# Antibody Fv mutations modelled against a protease inhibitor I42 family protein from *Oceanirhabdus seepicola*

## The covered surface and the starting design

The binder covered a patch of strands and loops on a protease inhibitor I42 family protein from *Oceanirhabdus seepicola*. Aromatic side chains lay at the centre of the patch, with acidic residues in one loop and a basic residue on a neighbouring strand. The binder was an antibody Fv with a heavy chain (HC) and a light chain (LC). All structures and all changes in binding described here were computed; none was measured.

Target sequence: MCEKYLKEKKGTISILPFIPYYLKVGEDFVIELKENHFSSFRWHLSNYDRDLISLISKKSFDLAPIHILGRKHIVIWKFRSFYYGKITLQFNLYRSWEGINSSVEKLIYYITII

Starting Fv, heavy then light chain: VH: QVQLTESGPGLVAPSQSLSITCTVSGFSLSDKNVHWVRQPPGKGLEWLVVILSDGSTYYNSALKSRLSISKDNSKSQVFLKMNSLQTDDTAMYYCARLGNSGYWGQGTTLTVSS VL: DIELTQSPATLSVTPGDSVSLSCRASQSVGDLLHWYQQKSHESPRLLIKYASESMSGIPSRFSGSGSGTDFTLSINSVETEDFGMYFCQQTGSRQLTFGGGTKLEIK

Predicted starting complex, target first:
């Protein structure tokens, strides 16, 4: 793993889809999503509760040993809480020009800030 | 469009009780937190209370003995009650969604005077 | 509850001056400290979130810094529309608090 990838995750909590998480206000959390850099499919975040959280960074990192068919990247979506409450985040995988109705995969994250 | 509108009595005598209603539109109270904040004339903002989307409440500790908040999700209304009013409770009272969205009502003035 | 102390209470300045407004928390709030502007007869407007992140549409002359307990809002080259009240607010606890405010007024 590259040094920049580890630095981006420092002091954060990584969360998995479909599993409810209970996080304290002030904890940054990350969602890690894989994308094929040479394909046109990208993860898109639907509307979310901007009263409770902010997306503070979105950065891509190479998975070094992958170079036969295409490069895979980890995209880190980092969020910071503003206040207490329940949040649902939805990500869809599709080509940007085709829109969400063309989505080939959906991930849902359940977070409660306590 | 998101809108919050306060309505209240305007003028109240000392020792009486205040009841203010916040009517919301453009969002559901089951999805969003609503806060109450007041501002005495020419002075700073004082946070009073929040009611969360799930109905949980947190109060300003100094005022907790005199405050209560409730809501009716089906009527899109949030209710603030404050007992034992004194002249220093004279202020503009706002209901608001805080955070990135930052939606505030226009406020309603309460004057406590004999 | 976390107390927020703002200083000075009043800043009298000439347009074009640069100023710094202070906010001190009674205990650490990390970077969960936010700045609001309120002009006369208006509702407050969020300027800076998370100590240093400017809201969309906020002029670049506004900037925030600090973490933990000591925070600063800086305004480079104050313009006439900048006069009004400035408040810090913390969201590091369930009981939110605002600072007492700093009034920015024309000298």
């Amino acid at each position: 793993m590259c040094e920049k990838y580890l630095k981006e995750k420092k002091g954060t909590i990584s969360i998995l889809p479909f599993i409810p998480y209970y996080l304290k206000v002030g904890e940054d959390f990350v969602i890690e999503l894989k994308e094929n850099h040479f394909s046109s499919f990208r993860w898109h975040l639907s509307n979310y509760d901007r009263d409770l959280i902010s997306l503070i960074s979105k950065k891509s990192f190479d998975l070094a040993p992958i170079h036969i068919l295409g490069r895979k990247h980890i995209v880190i979506w980092k969020f910071r809480s503003f206040y207490y409450g329940k949040i649902t985040l939805q990500f869809n995988l599709y080509r940007s020009w085709e829109g969400i109705n063309s989505s080939v995969e959906k991930l849902i994250y359940y977070i409660t800030i306590i | 469009q998101v809108q919050l509108t306060e309505s209240g009595p305007g003028l109240v005598a000392p020792s009486q009780s205040l009841s203010i209603t916040c009517t919301v539109s453009g969002f559901s109270l089951s999805d969003k937190n609503v806060h109450w904040v007041r501002q005495p004339p020419g002075k700073g903002l004082e946070w009073l209370v929040v009611i969360l989307s799930d109905g949980s409440t947190y109060y300003n500790s100094a005022l907790k003995s005199r405050l209560s908040i409730s809501k009716d999700n089906s009527k899109s209304q949030v209710f603030l009650k404050m007992n034992s009013l004194q002249t220093d409770d004279t202020a503009m009272y706002y209901c608001a969604r805080l955070g990135n969205s930052g939606y505030w009502g226009q406020g309603t003035t309460l004057t406590v005077s004999s | 509850d976390i107390e927020l102390t703002q200083s000075p209470a009043t800043l009298s300045v000439t347009p074009g001056d640069s100023v710094s407004l202070s906010c001190r928390a009674s205990q650490s709030v990390g970077d969960l400290l936010h700045w609001y502007q309120q002009k006369s007869h208006e509702s407050p407007r969020l300027l800076i979130k998370y100590a240093s992140e400017s809201m969309s549409g906020i002029p670049s002359r506004f900037s925030g810094s600090g973490s933990g307990t000591d925070f600063t809002l800086s305004i480079n080259s104050v313009e006439t529309e900048d006069f009004g009240m400035y408040f810090c607010q913390q969201t590091g606890s369930r009981q939110l608090t605002f600072g007492g405010g700093t009034k920015l007024e024309i000298k």

Residues were numbered sequentially along each chain, not by an antibody scheme. On the target, the patch comprised strand residues I53, S54, R80 and S81 and loop residues V25, G26, Y48–L52 and F82–Y84. In the starting model, HC K32 and HC R97 formed salt bridges with target D49 and D51. HC H35, HC V50 and LC L96 lay against target Y83. LC H34, LC Y50 and LC T91 met target F82, and LC D31 paired with target R80. Each mutant below was compared with the baseline, meaning the best design up to that point.

## LC E53V

The mutation E53V, in CDR-L2, made the modelled interaction stronger, and the mutant became the baseline. E53 had only grazed target I56 and R80, and V53 made no lasting contact with the target. Losing a negative charge near R80 would not be expected to help, so the contacts did not explain the gain.

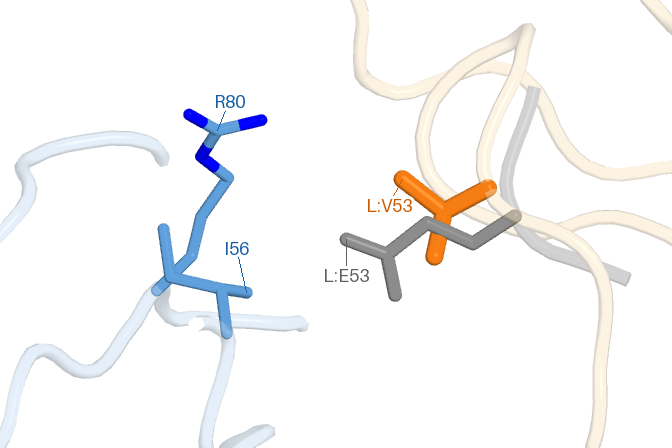
Close-up of LC E53V with target residues I56 and R80; the old side chain is gray, the new one orange and the target blue. The close-ups each come from a single predicted structure, whose polar contacts are dashed; the text goes by what most predictions agree on, which may be fewer bonds.

## HC V50L and HC L52M

The double mutant V50L/L52M, in CDR-H2, showed a large predicted loss, and the baseline was kept. V50 had rested against target Y83, while L52 had made slight contact with Y84. The mutant was not placed reliably, so its new contacts could not be read. Both replacements were still hydrophobic, which suggests that side-chain size or shape mattered more than polarity, but the two mutations were not separated.

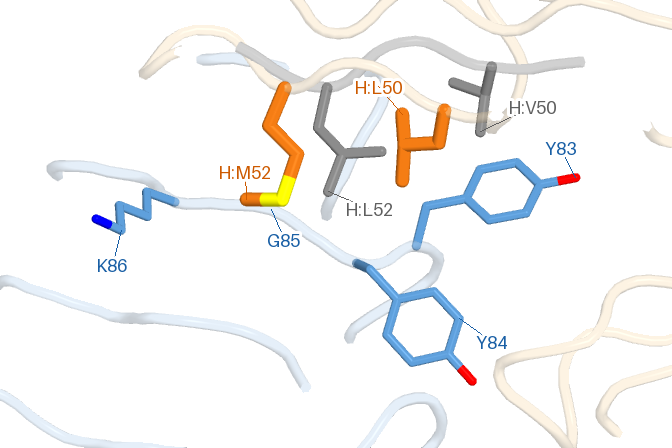
Close-up of HC V50L and HC L52M with target residues Y83, Y84, G85 and K86.

## HC N100G

With N100G, in CDR-H3, the modelled interaction was essentially unchanged, and the baseline was retained. The N100 side chain had hydrogen-bonded to S54 and to the backbone of R50 and I53. Glycine gave up all of these, yet the backbone-to-backbone hydrogen bond with R50 remained. That surviving bond may be why the predicted cost was so small.

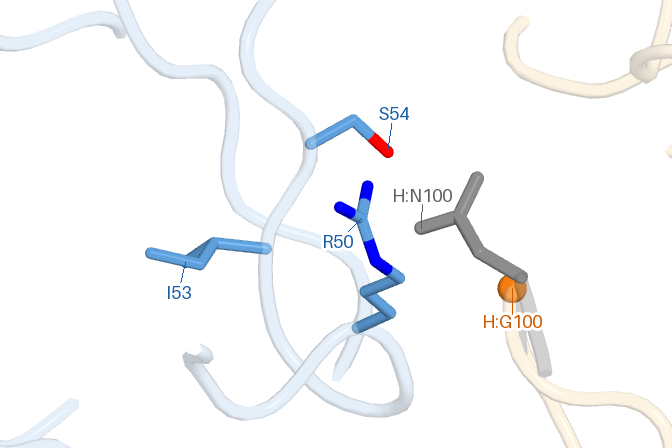
Close-up of HC N100G with target residues R50, I53 and S54.

## HC L52Q and HC R97Y

Combining L52Q in CDR-H2 with R97Y in CDR-H3 made the modelled interaction much weaker, and the baseline stood. R97 had formed a salt bridge with target D51, whereas L52 had touched Y84 only lightly. No trustworthy arrangement emerged for the mutant. Tyrosine cannot replace the positive charge facing D51, a likely contributor to the loss, although L52Q may also have played a part.

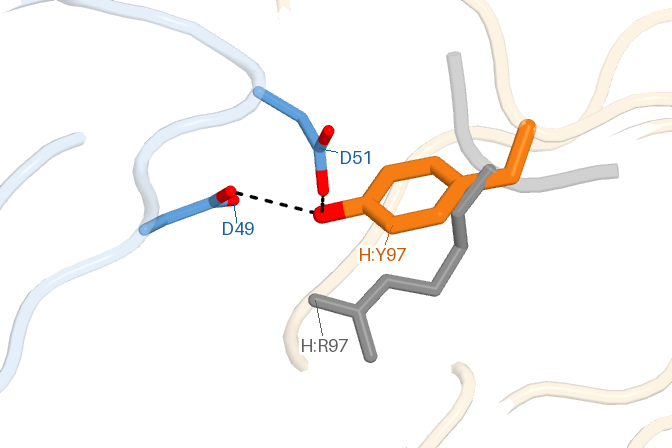
Close-up of HC R97Y with target residues D49 and D51.

## HC L52F and LC G92Y

The pair L52F, in CDR-H2, and G92Y, in CDR-L3, gave a predicted gain and became the new baseline. Where L52 had only brushed Y84, F52 lay against both Y83 and Y84. LC residue 92 went from a slight touch on Y84 to a hydrogen bond from its backbone to that residue. HC V50 lost its contact with Y83. The larger aromatic contact at HC 52 probably helped, but this mutant alone could not divide the credit.

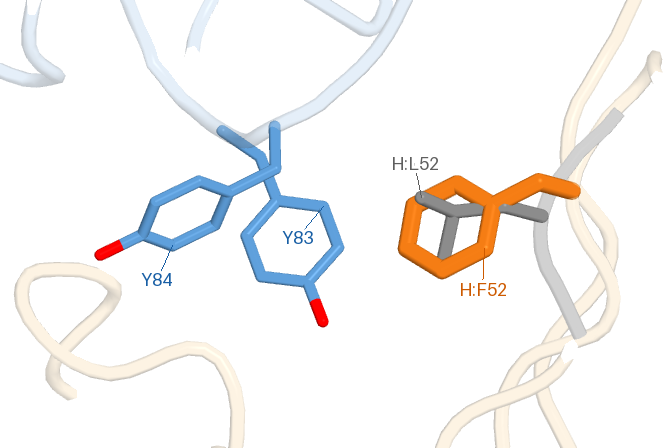
Close-up of HC L52F with target residues Y83 and Y84.

## LC L32S, LC V53E and LC L96P

The triple mutant L32S (CDR-L1), V53E (CDR-L2) and L96P (CDR-L3) was predicted to bind less well, so the baseline did not change. L32 had covered target V25 and G26, and S32 only skimmed them. E53 found no stable partner, while P96 kept the contact with Y83. Elsewhere, HC N100 moved away from R50 and towards F82, and both it and LC Y50 lost hydrogen bonds to S54. The smaller, polar serine may have weakened the contact with V25, but three mutations had been made together.

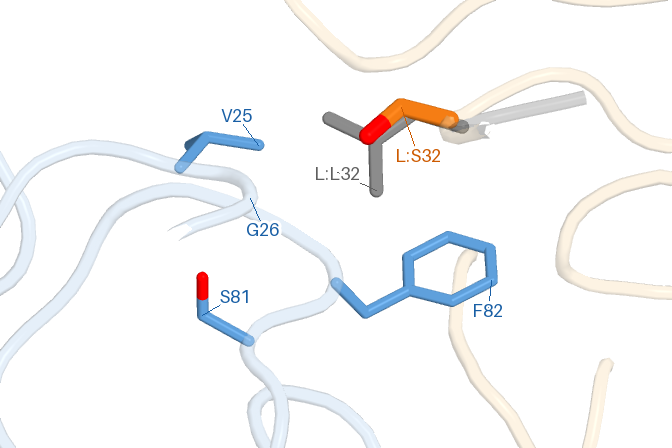
Close-up of LC L32S with target residues V25, G26, S81 and F82.

## LC Y50K

Y50K, in CDR-L2, brought a large predicted loss and was not carried forward. Y50 had been a busy residue: its side chain hydrogen-bonded to S54 and to the backbone of R80 and S81, and it also lay against S54, R80, S81 and F82. The model could not settle on a placement for the lysine mutant. A plausible reason is that lysine put a second positive charge beside R80 and removed the aromatic ring.

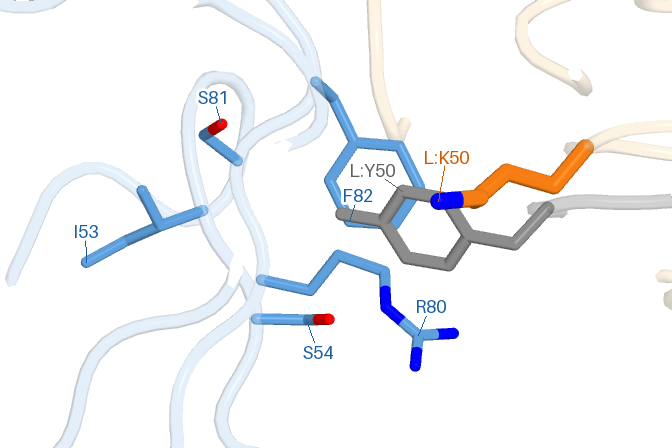
Close-up of LC Y50K with target residues I53, S54, R80, S81 and F82.

## LC L32S

On its own, L32S in CDR-L1 weakened the modelled interaction, and the baseline was unchanged. Once again, contact with V25 and G26 shrank to a light touch. The neighbouring LC D31 also lost its salt bridge with target R80. Serine offers less hydrophobic surface than leucine, which fits the loss.

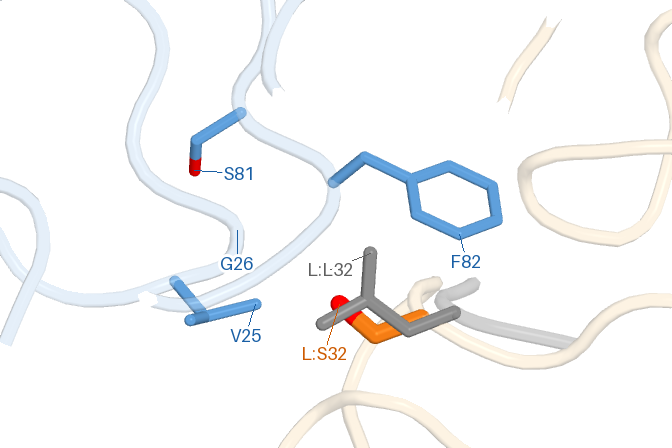
Close-up of LC L32S with target residues V25, G26, S81 and F82.

## LC L32S and LC V53E

The double mutant L32S/V53E, spanning CDR-L1 and CDR-L2, showed a large predicted loss, and the baseline was kept. In the baseline, L32 covered V25 and G26, while V53 had no lasting partner. The mutant's position was too uncertain for its contacts to be interpreted. The reduced hydrophobic surface at LC 32 probably contributed, but the contacts did not show why this pair fared worse than L32S alone.

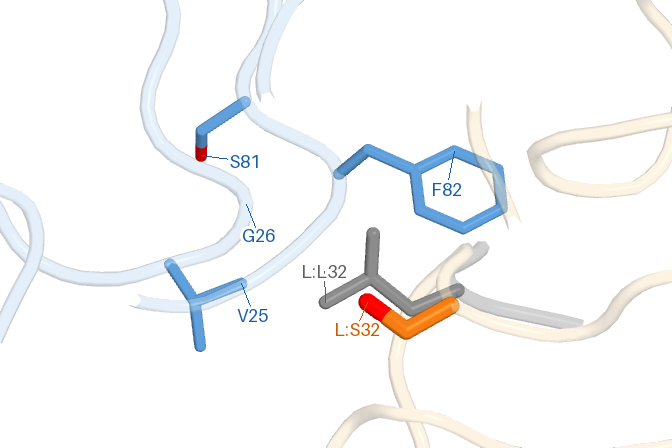
Close-up of LC L32S, laid onto the earlier design's pose, with target residues V25, G26, S81 and F82.

## LC Y92N

Y92N, in CDR-L3, left the modelled interaction about level with the baseline, which was retained. Both tyrosine and asparagine allowed the backbone at LC 92 to hydrogen-bond to Y84. Because that bond did not involve the side chain, it is unsurprising that the swap mattered little.

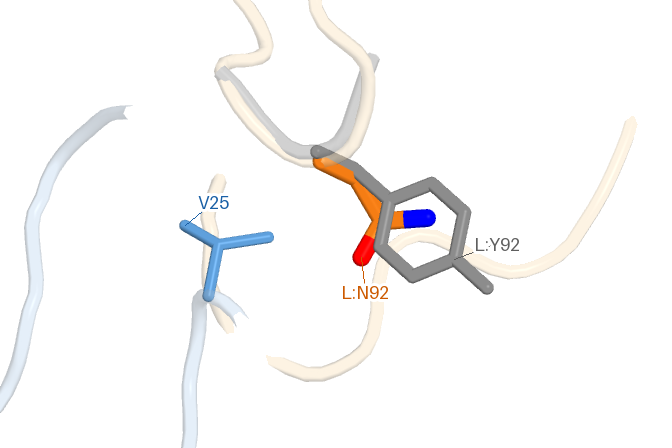
Close-up of LC Y92N with target residue V25.

## LC Y50Q

Y50Q, in CDR-L2, resulted in a predicted loss, and the baseline was not replaced. Of the many contacts made by Y50, Q50 kept only the one with F82. HC D54 gained a salt bridge with target K86, and HC N100 shifted its backbone pairing from R50 to D51, but HC F52 lost its contact with Y83. Glutamine is polar but has no aromatic ring, which may explain why it was a poor substitute beside R80 and F82.

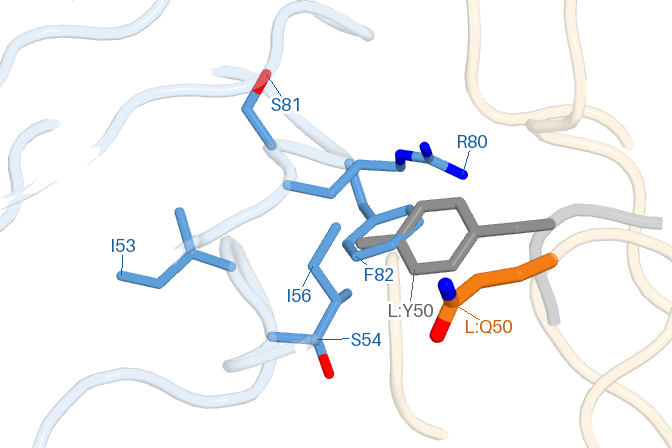
Close-up of LC Y50Q with target residues I53, S54, I56, R80, S81 and F82.

## LC L32S, LC Y50H and LC V53E

The triple mutant L32S (CDR-L1), Y50H and V53E (both CDR-L2) had a stronger modelled interaction and became the baseline. S32 still only grazed V25 and G26. H50 gave up the hydrogen bonds of Y50 but stayed against R80 and F82, and E53 lightly touched R80. HC N100 now paired through its backbone with D51, hydrogen-bonded to the D51 backbone through its side chain, and met F82. In exchange, HC N33 lost its hydrogen bond to the Y84 backbone.

L32S/V53E without Y50H had been much weaker than the same baseline, so Y50H made the difference in this setting. Histidine keeps an aromatic ring in a smaller side chain, which may have suited the site. Y50H was not tested alone.

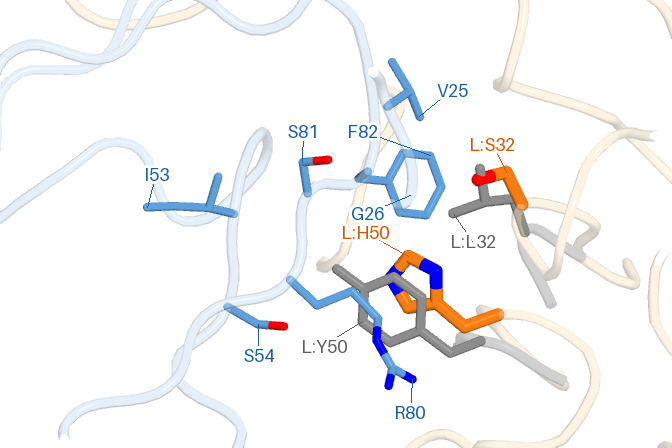
Close-up of LC L32S and LC Y50H with target residues V25, G26, I53, S54, R80, S81 and F82.

## LC L96P

For L96P, in CDR-L3, there was no real change in the modelled interaction, and the baseline remained in place. Leucine and proline both lay against target Y83, so a hydrophobic contact was preserved. HC R97 came into closer contact with D51 and HC S101 gained a hydrogen bond to it, without any clear predicted benefit.

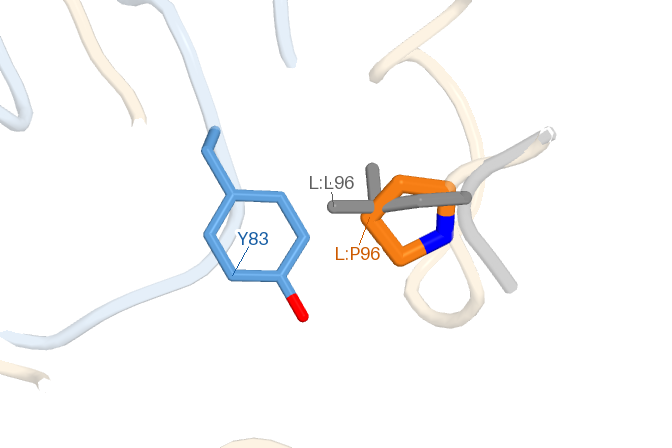
Close-up of LC L96P with target residue Y83.

## HC K32E, LC K49L and LC Q89F

The triple mutant K32E (CDR-H1), K49L (light-chain framework) and Q89F (CDR-L3) suffered a large predicted loss, and the baseline was kept. K32 had formed a salt bridge with D49 and lain against D51, while LC K49 and LC Q89 had merely grazed F82. The mutant had no dependable placement. Glutamate would put a negative charge near two aspartates, so repulsion is a likely factor, though the other two mutations could not be excluded.

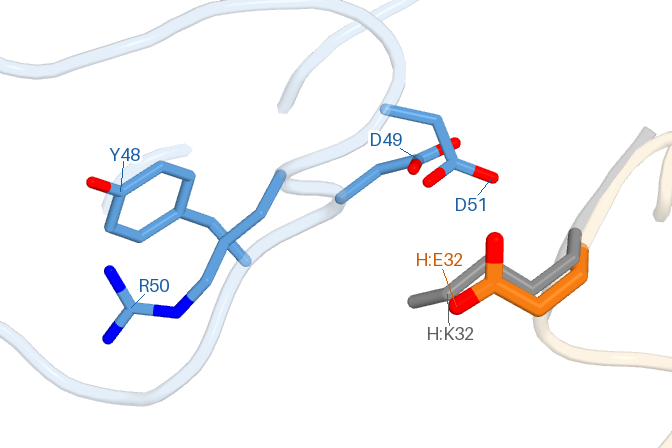
Close-up of HC K32E, laid onto the earlier design's pose, with target residues Y48, D49, R50 and D51.

## HC K32W and LC T91W

K32W in CDR-H1, together with T91W in CDR-L3, made the modelled interaction much weaker, and the baseline held. K32W removed the charge that had paired with D49. T91 had lain against F82 and hydrogen-bonded to its backbone through the side chain. The mutant's contacts could not be assigned with confidence. Lost charge at HC 32 and added bulk at LC 91 are both reasonable explanations, and the data did not separate them.

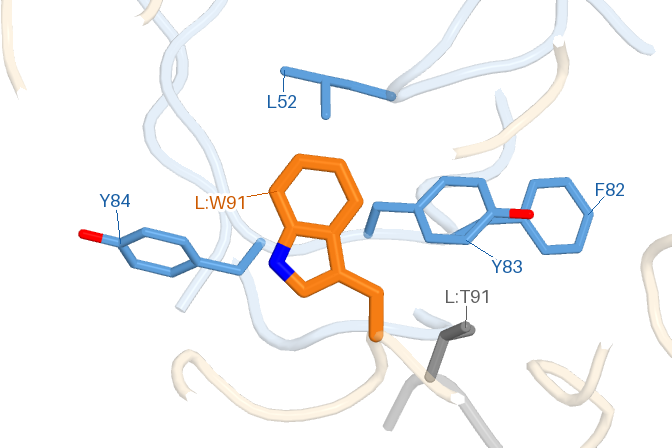
Close-up of LC T91W with target residues L52, F82, Y83 and Y84.

## HC F52M

F52M, in CDR-H2, caused a large predicted loss, and the baseline was unchanged. M52 still touched Y83 and Y84, and the LC Y92 backbone gained a hydrogen bond to Y84. HC N100, however, lost both of its hydrogen bonds with the D51 backbone. Methionine lacks the aromatic ring of phenylalanine, which may have mattered beside two tyrosines, but the contacts did not fully account for so large a drop.

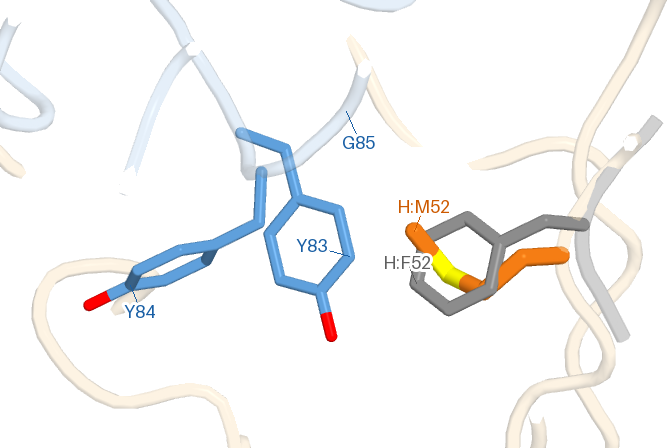
Close-up of HC F52M with target residues Y83, Y84 and G85.

## The best design overall

The best design was the LC L32S/Y50H/V53E mutant, which also carried HC F52 and LC Y92. Its predicted binding was far stronger than that of the starting Fv. It differed from the start by HC L52F, LC L32S, LC Y50H and LC G92Y; LC 53 had returned to the original glutamate.

Final Fv, heavy then light chain: VH: QVQLTESGPGLVAPSQSLSITCTVSGFSLSDKNVHWVRQPPGKGLEWLVVIFSDGSTYYNSALKSRLSISKDNSKSQVFLKMNSLQTDDTAMYYCARLGNSGYWGQGTTLTVSS VL: DIELTQSPATLSVTPGDSVSLSCRASQSVGDSLHWYQQKSHESPRLLIKHASESMSGIPSRFSGSGSGTDFTLSINSVETEDFGMYFCQQTYSRQLTFGGGTKLEIK

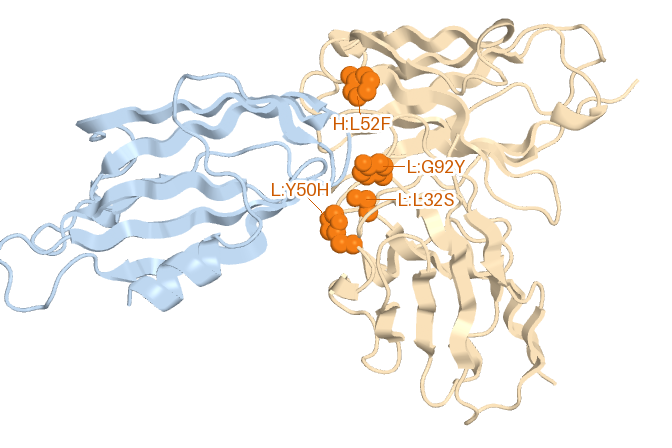
The whole final complex, with the target pale blue, the binder pale orange and the side chains that differ from the start shown as orange spheres.

## What this target wants from a binder

The predictions favored an aromatic side chain at HC 52, facing target Y83 and Y84. Phenylalanine was present in both later baselines, and changing it to methionine alone was costly. Methionine and glutamine also appeared in weak mutants earlier, each alongside another mutation.

At LC 50, beside R80 and F82, they favored an aromatic residue. Histidine served well in combination with L32S and V53E, tyrosine was workable, and glutamine and lysine were poor. LC 32 depended on its surroundings: serine was unfavorable next to Y50 but acceptable in the mutant with H50.

Positive charge at HC 32 and HC 97 suited the acidic loop at D49 and D51. Replacing either is best avoided, although both were tested only alongside other mutations. The same doubt applies to a bulky tryptophan at LC 91.

Other positions were more forgiving. LC 96 accepted leucine or proline against Y83, LC 92 accepted tyrosine or asparagine, and HC 100 tolerated glycine in the early baseline. LC 53 gave no consistent preference, since both valine and glutamate appeared in improved designs.